# Design review: a helical minibinder for RsfS

The target is the ribosomal silencing factor RsfS from Clostridia, a protein that keeps ribosomal subunits from joining.

Target sequence: MTSLDMTKKIASVLDAKKAQDIKAIRISKVTSIADYFIIASATNTTQVKALADEVEDQMTKLGYEPKAVEGYVSASWIVLDYYDVIVHIFCGDIREFYSLERLWSDGDSVDLSDVLTED

The site spans a strand surface (Glu70, Trp77, Val79, Asp81, Ile86, His88), loops carrying Ser32, Ile33, Tyr83 and Asp84, and a largely helical stretch from Glu96 to Trp104. A 67-residue binder meets it with two helices.

Starting binder: QEFAKLFAKLLARIRSRRALFEFIKKLMEVPEKYGSPEEQKEEVEEIQKEFLETLKEIKEEEEKLRQ

Modelled complex:
């Protein structure tokens, strides 16, 4: 599975589990950290954990394990490190407080329209 | 020469990923620290500035190794 395919799969998993404001940014031309960031929001920490759990479950079924998971206990901000794809799940206003998307404004926004529909 | 380019890219990736996760951990600690919301936001901005400077240094060192 390519890193773009993984990005879209994770976005579809987040969407199916009702994450809000799902965005993906291609950062491979800006930095060597990874190819993509995926960023999503949830309304409470229980939903943040549920989203992270579902992503990990679906990715494990496809044969992919994360290198690391950060912030799971507090769940105000959970990071899943899938090597070339890094997933950020924020609770409430934490996303705006950190404003991480601004740091990656030089990246390319990924068109997720084919995976974020209700069909 | 291809090995040198591959090594430079691998080293830059390792260093940049370490910098990212240190940056993430520092940011996660800000709400737990002293200070007003304004002071917390200022600390977030300083941590972000340090991270971007670190990435710039890593990129410059990568270019030197590729020469």
């Amino acid at each position: 599975m390519t890193s773009l395919d993984m990005t879209k799969k994770i976005a579809s998993v987040l969407d199916a589990k009702k994450a809000q404001d799902i965005k993906a940014i291609r950062i491979s031309k800006v930095t060597s950290i990874a190819d993509y960031f995926i960023i999503a929001s949830a309304t409470n920490t229980t939903q943040v954990k549920a989203l992270a759990d579902e992503v990990e479950d679906q990715m494990t079924k496809l044969g992919y394990e994360p290198k690391a998971v950060e912030g799971y206990v507090s769940a105000s901000w959970i990071v899943l490190d899938y090597y070339d794809v890094i997933v950020h799940i924020f609770c409430g206003d934490i996303r705006e407080f950190y404003s991480l998307e601004r740091l990656w404004s030089d990246g390319d926004s990924v068109d997720l329209s084919d995976v974020l529909t209700e069909d | 020469q291809e090995f040198a380019k591959l090594f430079a890219k691998l080293l830059a990736r390792i260093r940049s990923r370490r910098a990212l996760f240190e940056f993430i951990k520092k940011l996660m600690e800000v709400p737990e620290k002293y200070g007003s919301p304004e002071e917390q936001k200022e600390e977030v901005e300083e941590i972000q500035k340090e991270f971007l400077e670190t990435l710039k240094e890593i990129k410059e060192e990568e270019e030197k190794l590729r020469q």

All structures and outcomes here come from computation, and none has been measured. Each design makes replacements in the current lead, initially the starting binder, and is compared with it.

## Design 1

Ser16Val/Phe21Ser/Met28Ser makes the modelled interaction much weaker. On helix 1, Phe21 covers target Glu70, Val79, Asp81 and Ile86, and Met28 lies against Glu70, Gly71 and Trp77. The serines trade this packing for hydrogen bonds, while Val16 still touches target Ile33. Lost coverage of the strands is a plausible cause, though no replacement is isolated.

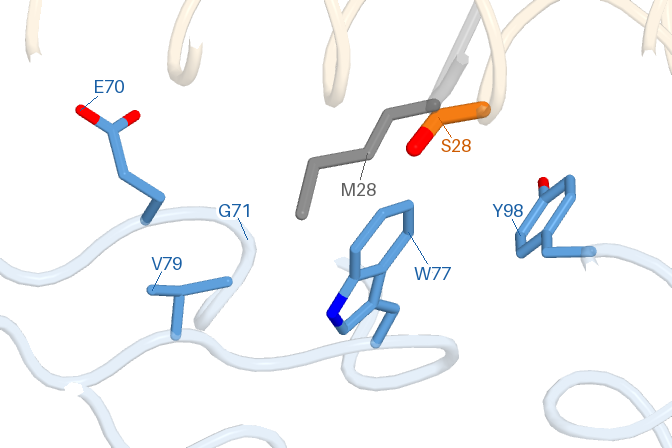
Met28Ser near target Glu70, Gly71, Trp77 and Tyr98, with the old side chain gray, the new one orange and target residues blue. The close-ups each come from a single predicted structure, whose polar contacts are dashed; the text counts only contacts that most of the models share.

## Design 2

With Ser16Ala/Phe23Gln/Lys25Glu, the binder is far less likely to bind, by the model. Ser16 loses target Ile33, Phe23 loses Leu100 and Leu103, and Lys25 loses a marginal contact with Glu70. None of the new residues holds a steady contact, and the pose shifts. Polar glutamine may be a poor partner for the leucines.

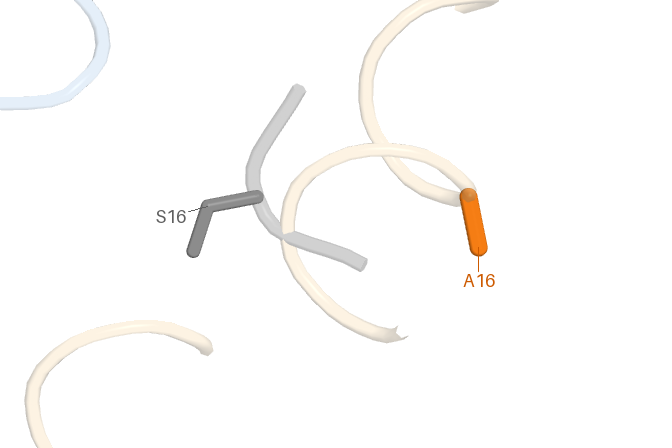
Ser16Ala, with the old binder laid onto the new pose and no target residue close enough to draw.

## Design 3

Phe23Met strengthens the modelled interaction and becomes the current lead. Methionine keeps target Leu103 but gives up Leu100, and Phe51 on the binder's helix 2 now also reaches Leu103. A flexible hydrophobic chain may let both helices settle around this leucine better than a rigid ring does.

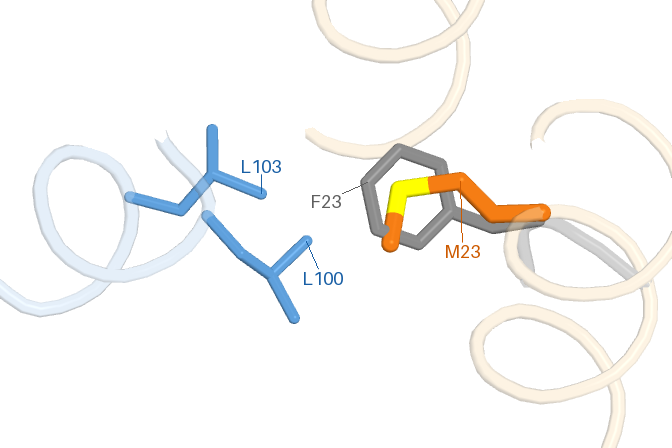
Phe23Met beside target Leu100 and Leu103.

## Design 4

Phe51Trp weakens the modelled interaction. Phe51 bridges target Ile33, Leu103 and Trp104, whereas tryptophan misses Ile33, perhaps because its larger ring must sit differently. A new salt bridge from binder Lys25 to target Glu70 does not make up the difference.

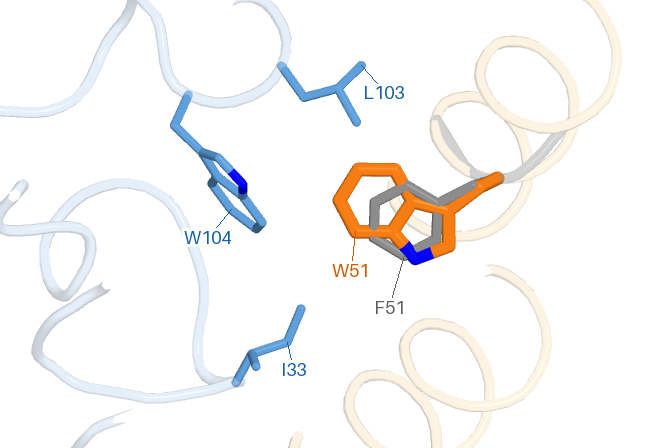
Phe51Trp among target Ile33, Leu103 and Trp104.

## Design 5

Leu20Phe/Met28Arg/Lys41Glu leaves the modelled interaction about the same, so the lead stands. Leu20 touches target Ile33 and Phe37; phenylalanine keeps Ile33 and reaches Ile86, His88 and Trp104. Arg28 drops target Glu70 and Gly71 but packs on Trp77 and hydrogen-bonds to its backbone. Glu41 loses the lysine's bond to the target's Phe97 backbone. Gains and losses may cancel.

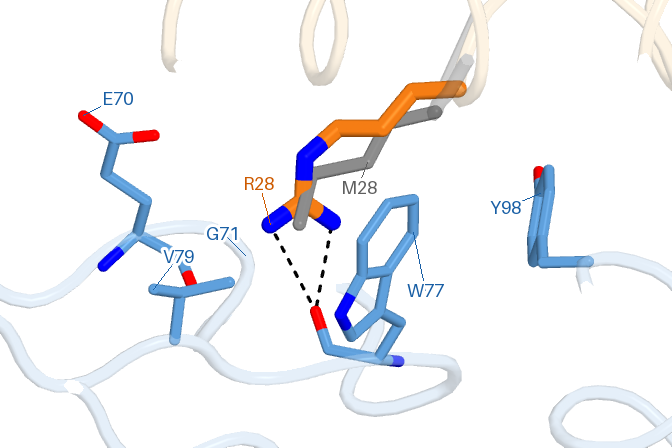
Met28Arg near target Glu70, Gly71 and Trp77.

## Design 6

Leu20Glu/Leu27Arg/Leu52Ile is much less likely to bind, by the model, which cannot place it reliably. In the lead, these leucines meet target Ile33 and Phe37, Trp77 and Tyr98, and Leu103, respectively. Putting two charges against such nonpolar surfaces is probably costly.

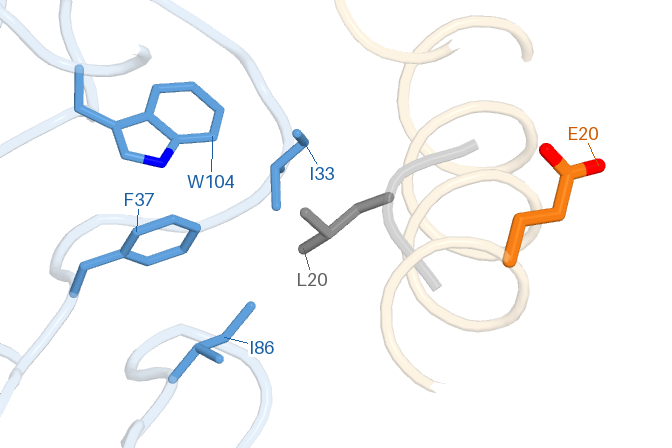
Leu20Glu laid onto the earlier pose, near target Ile33, Phe37, Ile86 and Trp104.

## Design 7

Leu52Lys makes no appreciable difference to the modelled interaction and is not kept. Lysine packs on target Leu103 as leucine does, presumably using its hydrocarbon stem while the charged tip stays in water.

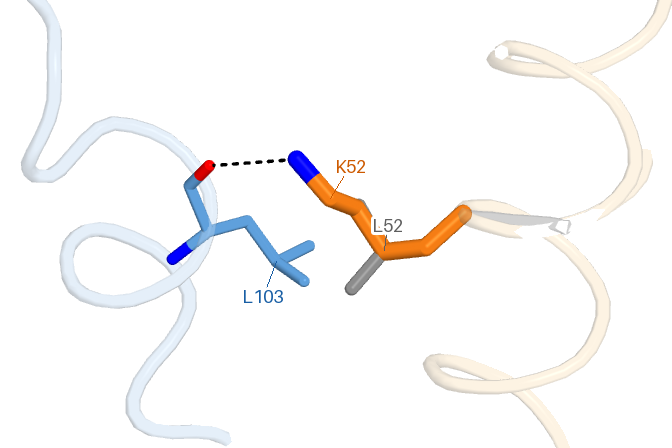
Leu52Lys beside target Leu103.

## Design 8

The modelled interaction gets weaker with Ser16Glu/Phe21Thr/Lys41Arg. Glu16 adds hydrogen bonds to target Thr31 and the Ser32 backbone. However, Thr21 only grazes target Glu70, and Arg41 brushes Phe97 without the lysine's backbone bond. As in Design 1, new hydrogen bonds accompany the loss of the binder's Phe21 ring and seem not to compensate.

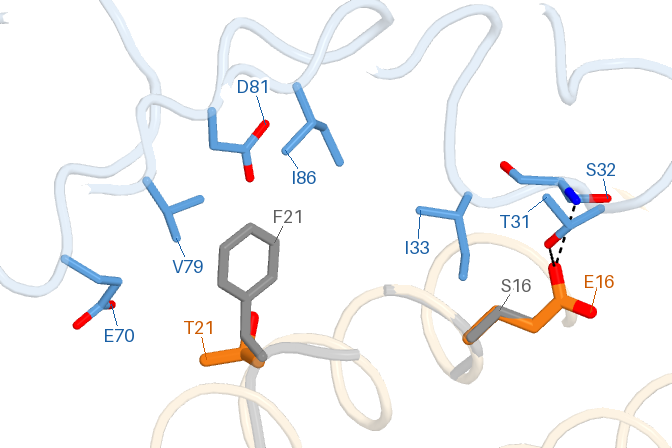
Ser16Glu and Phe21Thr with target Thr31, Ser32, Ile33, Glu70, Val79, Asp81 and Ile86.

## Design 9

Leu27Phe alone makes the modelled interaction much weaker. Both side chains pack on target Trp77 and Tyr98, and the backbone hydrogen bond to Tyr98 survives. Only the distant contact between binder Leu55 and target Ile33 disappears. The contacts do not explain so large a drop, though the ring may fit poorly between the aromatics.

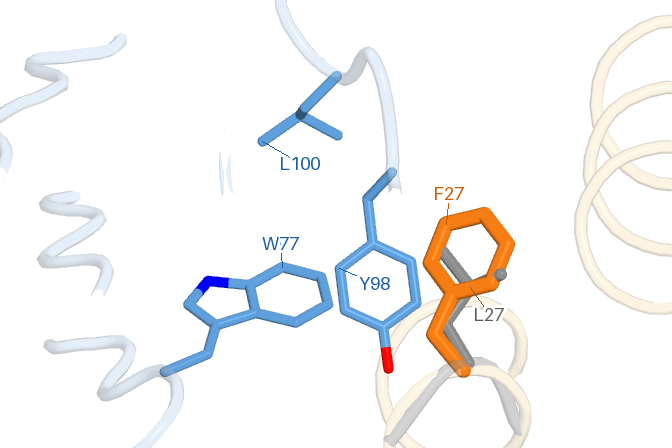
Leu27Phe near target Trp77, Tyr98 and Leu100.

## Design 10

Arg13Asn/Leu20Tyr/Ile24Val is about as likely to bind as the lead, by the model, and is set aside. Asn13 keeps a bond to the target's Ser32 backbone but loses the Asp84 salt bridge and the Tyr83 backbone bond. Val24 retains target Trp77 but not Val79. Tyr20 extends to target Ile86, His88 and Trp104 and hydrogen-bonds to His88, which may offset those losses.

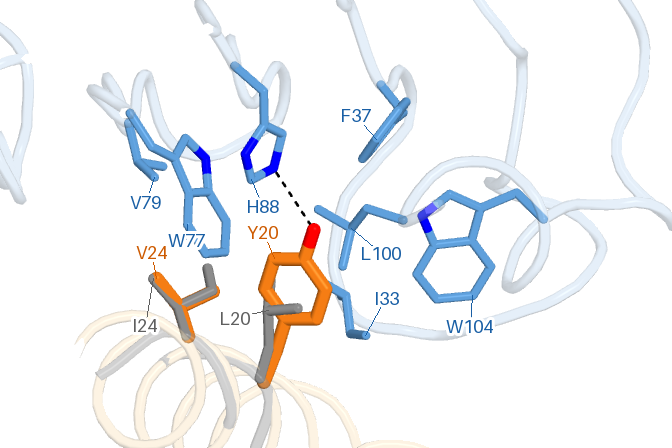
Leu20Tyr and Ile24Val with target Ile33, Trp77, Val79, His88 and Trp104.

## Design 11

Leu27Arg leaves the binder far less likely to bind, by the model. Arginine still packs on target Trp77 and Tyr98, and even adds a bond to the Tyr98 backbone. Nearby, binder Met23 loses target Leu103, and binder Gln48 loses its bond to Tyr98. Together with Design 9, this suggests that position 27 needs leucine's compact, nonpolar shape.

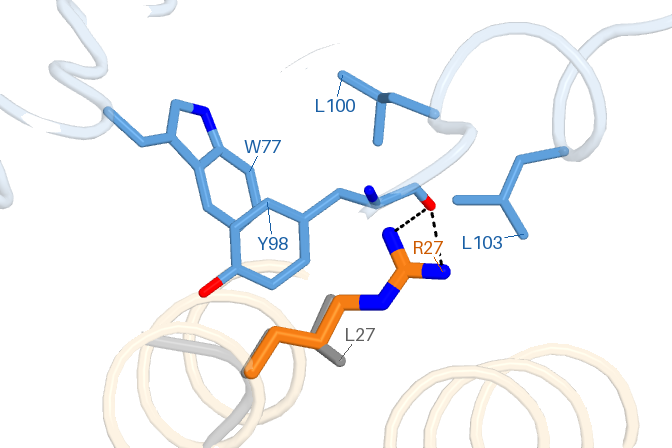
Leu27Arg near target Trp77, Tyr98, Leu100 and Leu103.

## Design 12

Leu27Ser/Gln40Met/Phe51Leu greatly weakens the modelled interaction, and no dependable pose emerges. Serine probably cannot fill the space by target Trp77 and Tyr98, and Leu51 offers less surface to Ile33, Leu103 and Trp104. The effect of replacing Gln40, which rests on target Phe97, cannot be separated from these.

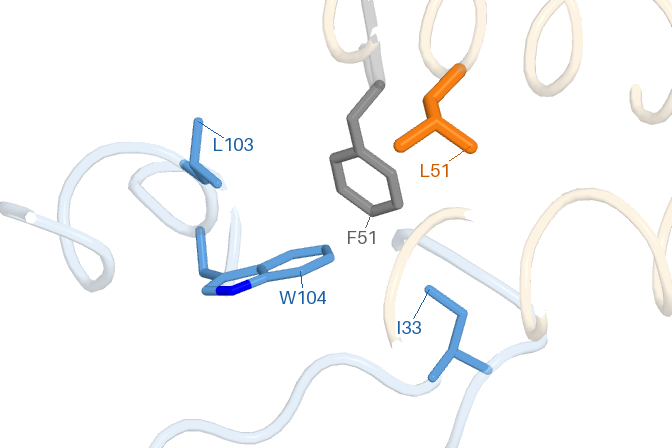
Phe51Leu laid onto the earlier pose, among target Ile33, Leu103 and Trp104.

## Design 13

Ala4Lys/Met28Arg/Gln48Lys gives a stronger modelled interaction, and all three replacements enter the current lead. Position 4 has no steady contact before or after. Arg28 again bonds to the target's Trp77 backbone. Lys48 keeps glutamine's contacts with target Tyr98 and Leu103 and adds a bond to the Ser99 backbone, despite the like charge of Arg102 nearby.

Binder Lys41 also gains bonds to target Glu96 and Ser99, and Pro31 meets target Phe97, while binder Phe21 and Ile24 lose target Ile86 and Val79, respectively. The richer hydrogen bonding may explain the gain, but no single replacement can be credited.

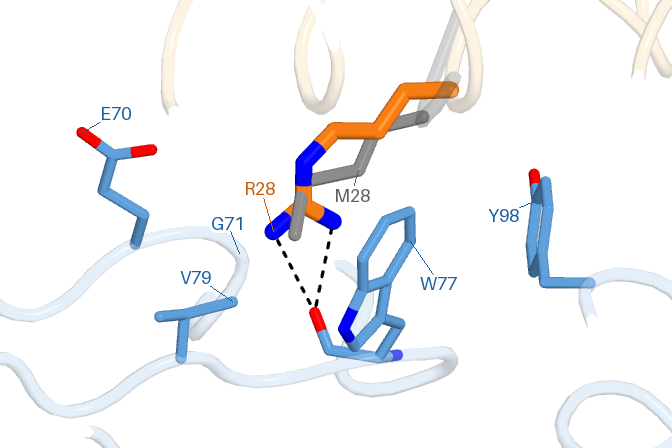
Met28Arg beside target Glu70, Gly71, Trp77, Val79 and Tyr98.

## Design 14

After Arg17Leu/Val44Ile/Glu45Met, the modelled interaction is much weaker. Arg17 forms a salt bridge with target Asp81 and bonds to the Ile33 and Tyr83 backbones; leucine keeps only the packing on Ile33. Ile44 retains target Phe97 and Tyr98, and Met45 loses a faint contact with Arg102. Binder Lys41 also loses its hydrogen bonds, so polar anchoring suffers on both helices, a likely reason for the drop.

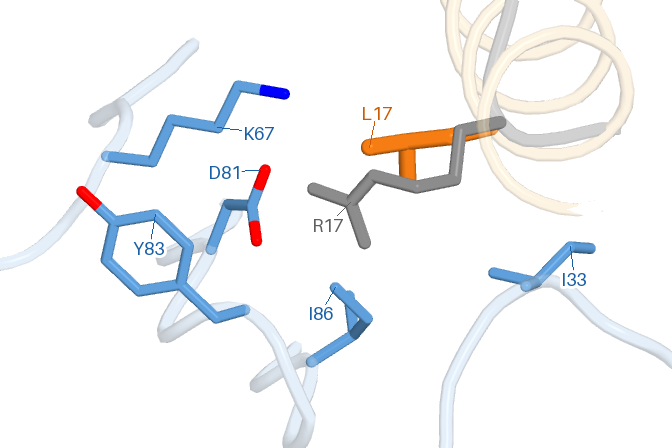
Arg17Leu near target Ile33, Asp81 and Tyr83.

## Design 15

By the model, Leu20Gly/Met23Tyr/Arg28Glu is much less likely to bind, and its placement is uncertain. Glycine removes the side chain facing target Ile33 and tends to destabilize helices. Tyrosine returns a ring to the spot beside target Leu103, and glutamate brings negative charge near Trp77 and Glu70. Any of these could contribute.

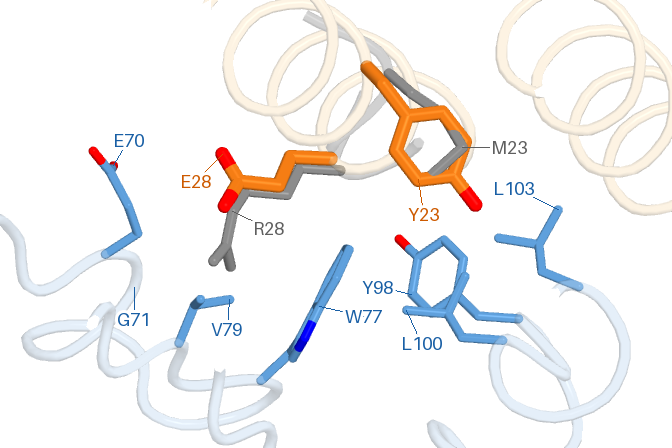
Arg28Glu and Met23Tyr with target Glu70, Trp77, Tyr98, Leu100 and Leu103.

## Design 16

Arg13Lys/Phe51Asn/Leu55Met yields a weaker modelled interaction. Lys13 preserves the salt bridge to target Asp84 but not the Tyr83 backbone bond. Asn51 abandons target Ile33, Leu103 and Trp104, and Met55 keeps Ile33 but loses Trp104. Helix 2's reduced cover of this hydrophobic patch is a plausible cause.

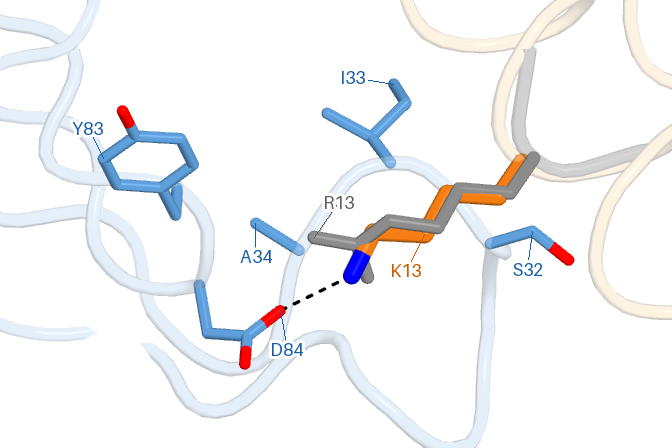
Arg13Lys near target Ser32, Tyr83 and Asp84.

## Design 17

Phe21Val/Leu27Phe/Lys48Asn sharply weakens the modelled interaction. Val21 no longer reaches target Glu70 or Asp81, and the shorter Asn48 touches Leu103 but loses the Tyr98 and Ser99 backbone bonds. Phe27 keeps leucine's contacts, yet it was very costly alone in Design 9, so the other replacements' share is unclear.

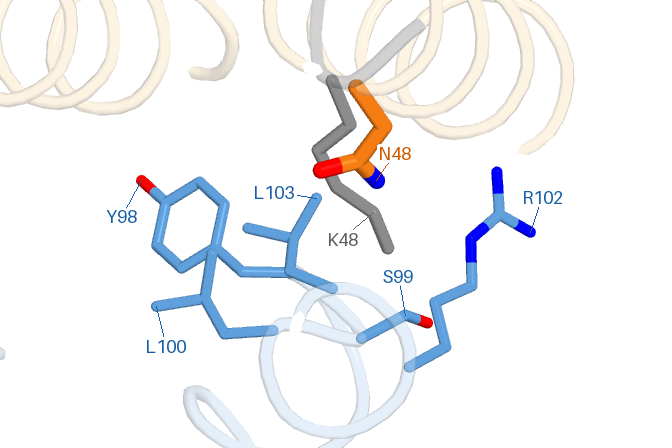
Lys48Asn near target Tyr98, Ser99, Arg102 and Leu103.

## What RsfS wants from a binder

The best overall is Design 13, carrying Ala4Lys/Phe23Met/Met28Arg/Gln48Lys. It has a confidently predicted interface and is more likely to bind than the starting binder, by the model.

Its sequence: QEFKKLFAKLLARIRSRRALFEMIKKLREVPEKYGSPEEQKEEVEEIKKEFLETLKEIKEEEEKLRQ

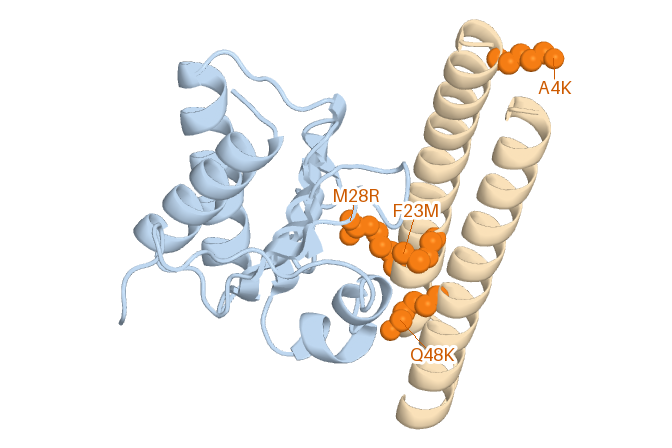
The final complex, with the target pale blue, the binder pale orange and side chains that differ from the start as orange spheres.

The predictions favor a carefully sized hydrophobic core. Single replacements support binder Leu27 against target Trp77 and Tyr98, Met23 against Leu103, and Phe51 across Ile33, Leu103 and Trp104. Combined replacements suggest keeping binder Phe21 over the strands. Position 20 appears to accept leucine or an aromatic ring, and position 52 tolerates lysine.

Around this core, the predictions favor long basic side chains, although none is tested alone. Binder Arg17 and Arg13 pair with target Asp81 and Asp84, with Arg13 seemingly the more dispensable. Binder Arg28 bonds to the target's Trp77 backbone, and Lys41 and Lys48 to the stretch from Glu96 to Ser99.

The clearest things to avoid are phenylalanine or arginine at binder position 27 and tryptophan at 51. With less certainty, the predictions also disfavor small residues at 21, glycine or glutamate at 20, and leucine at 17.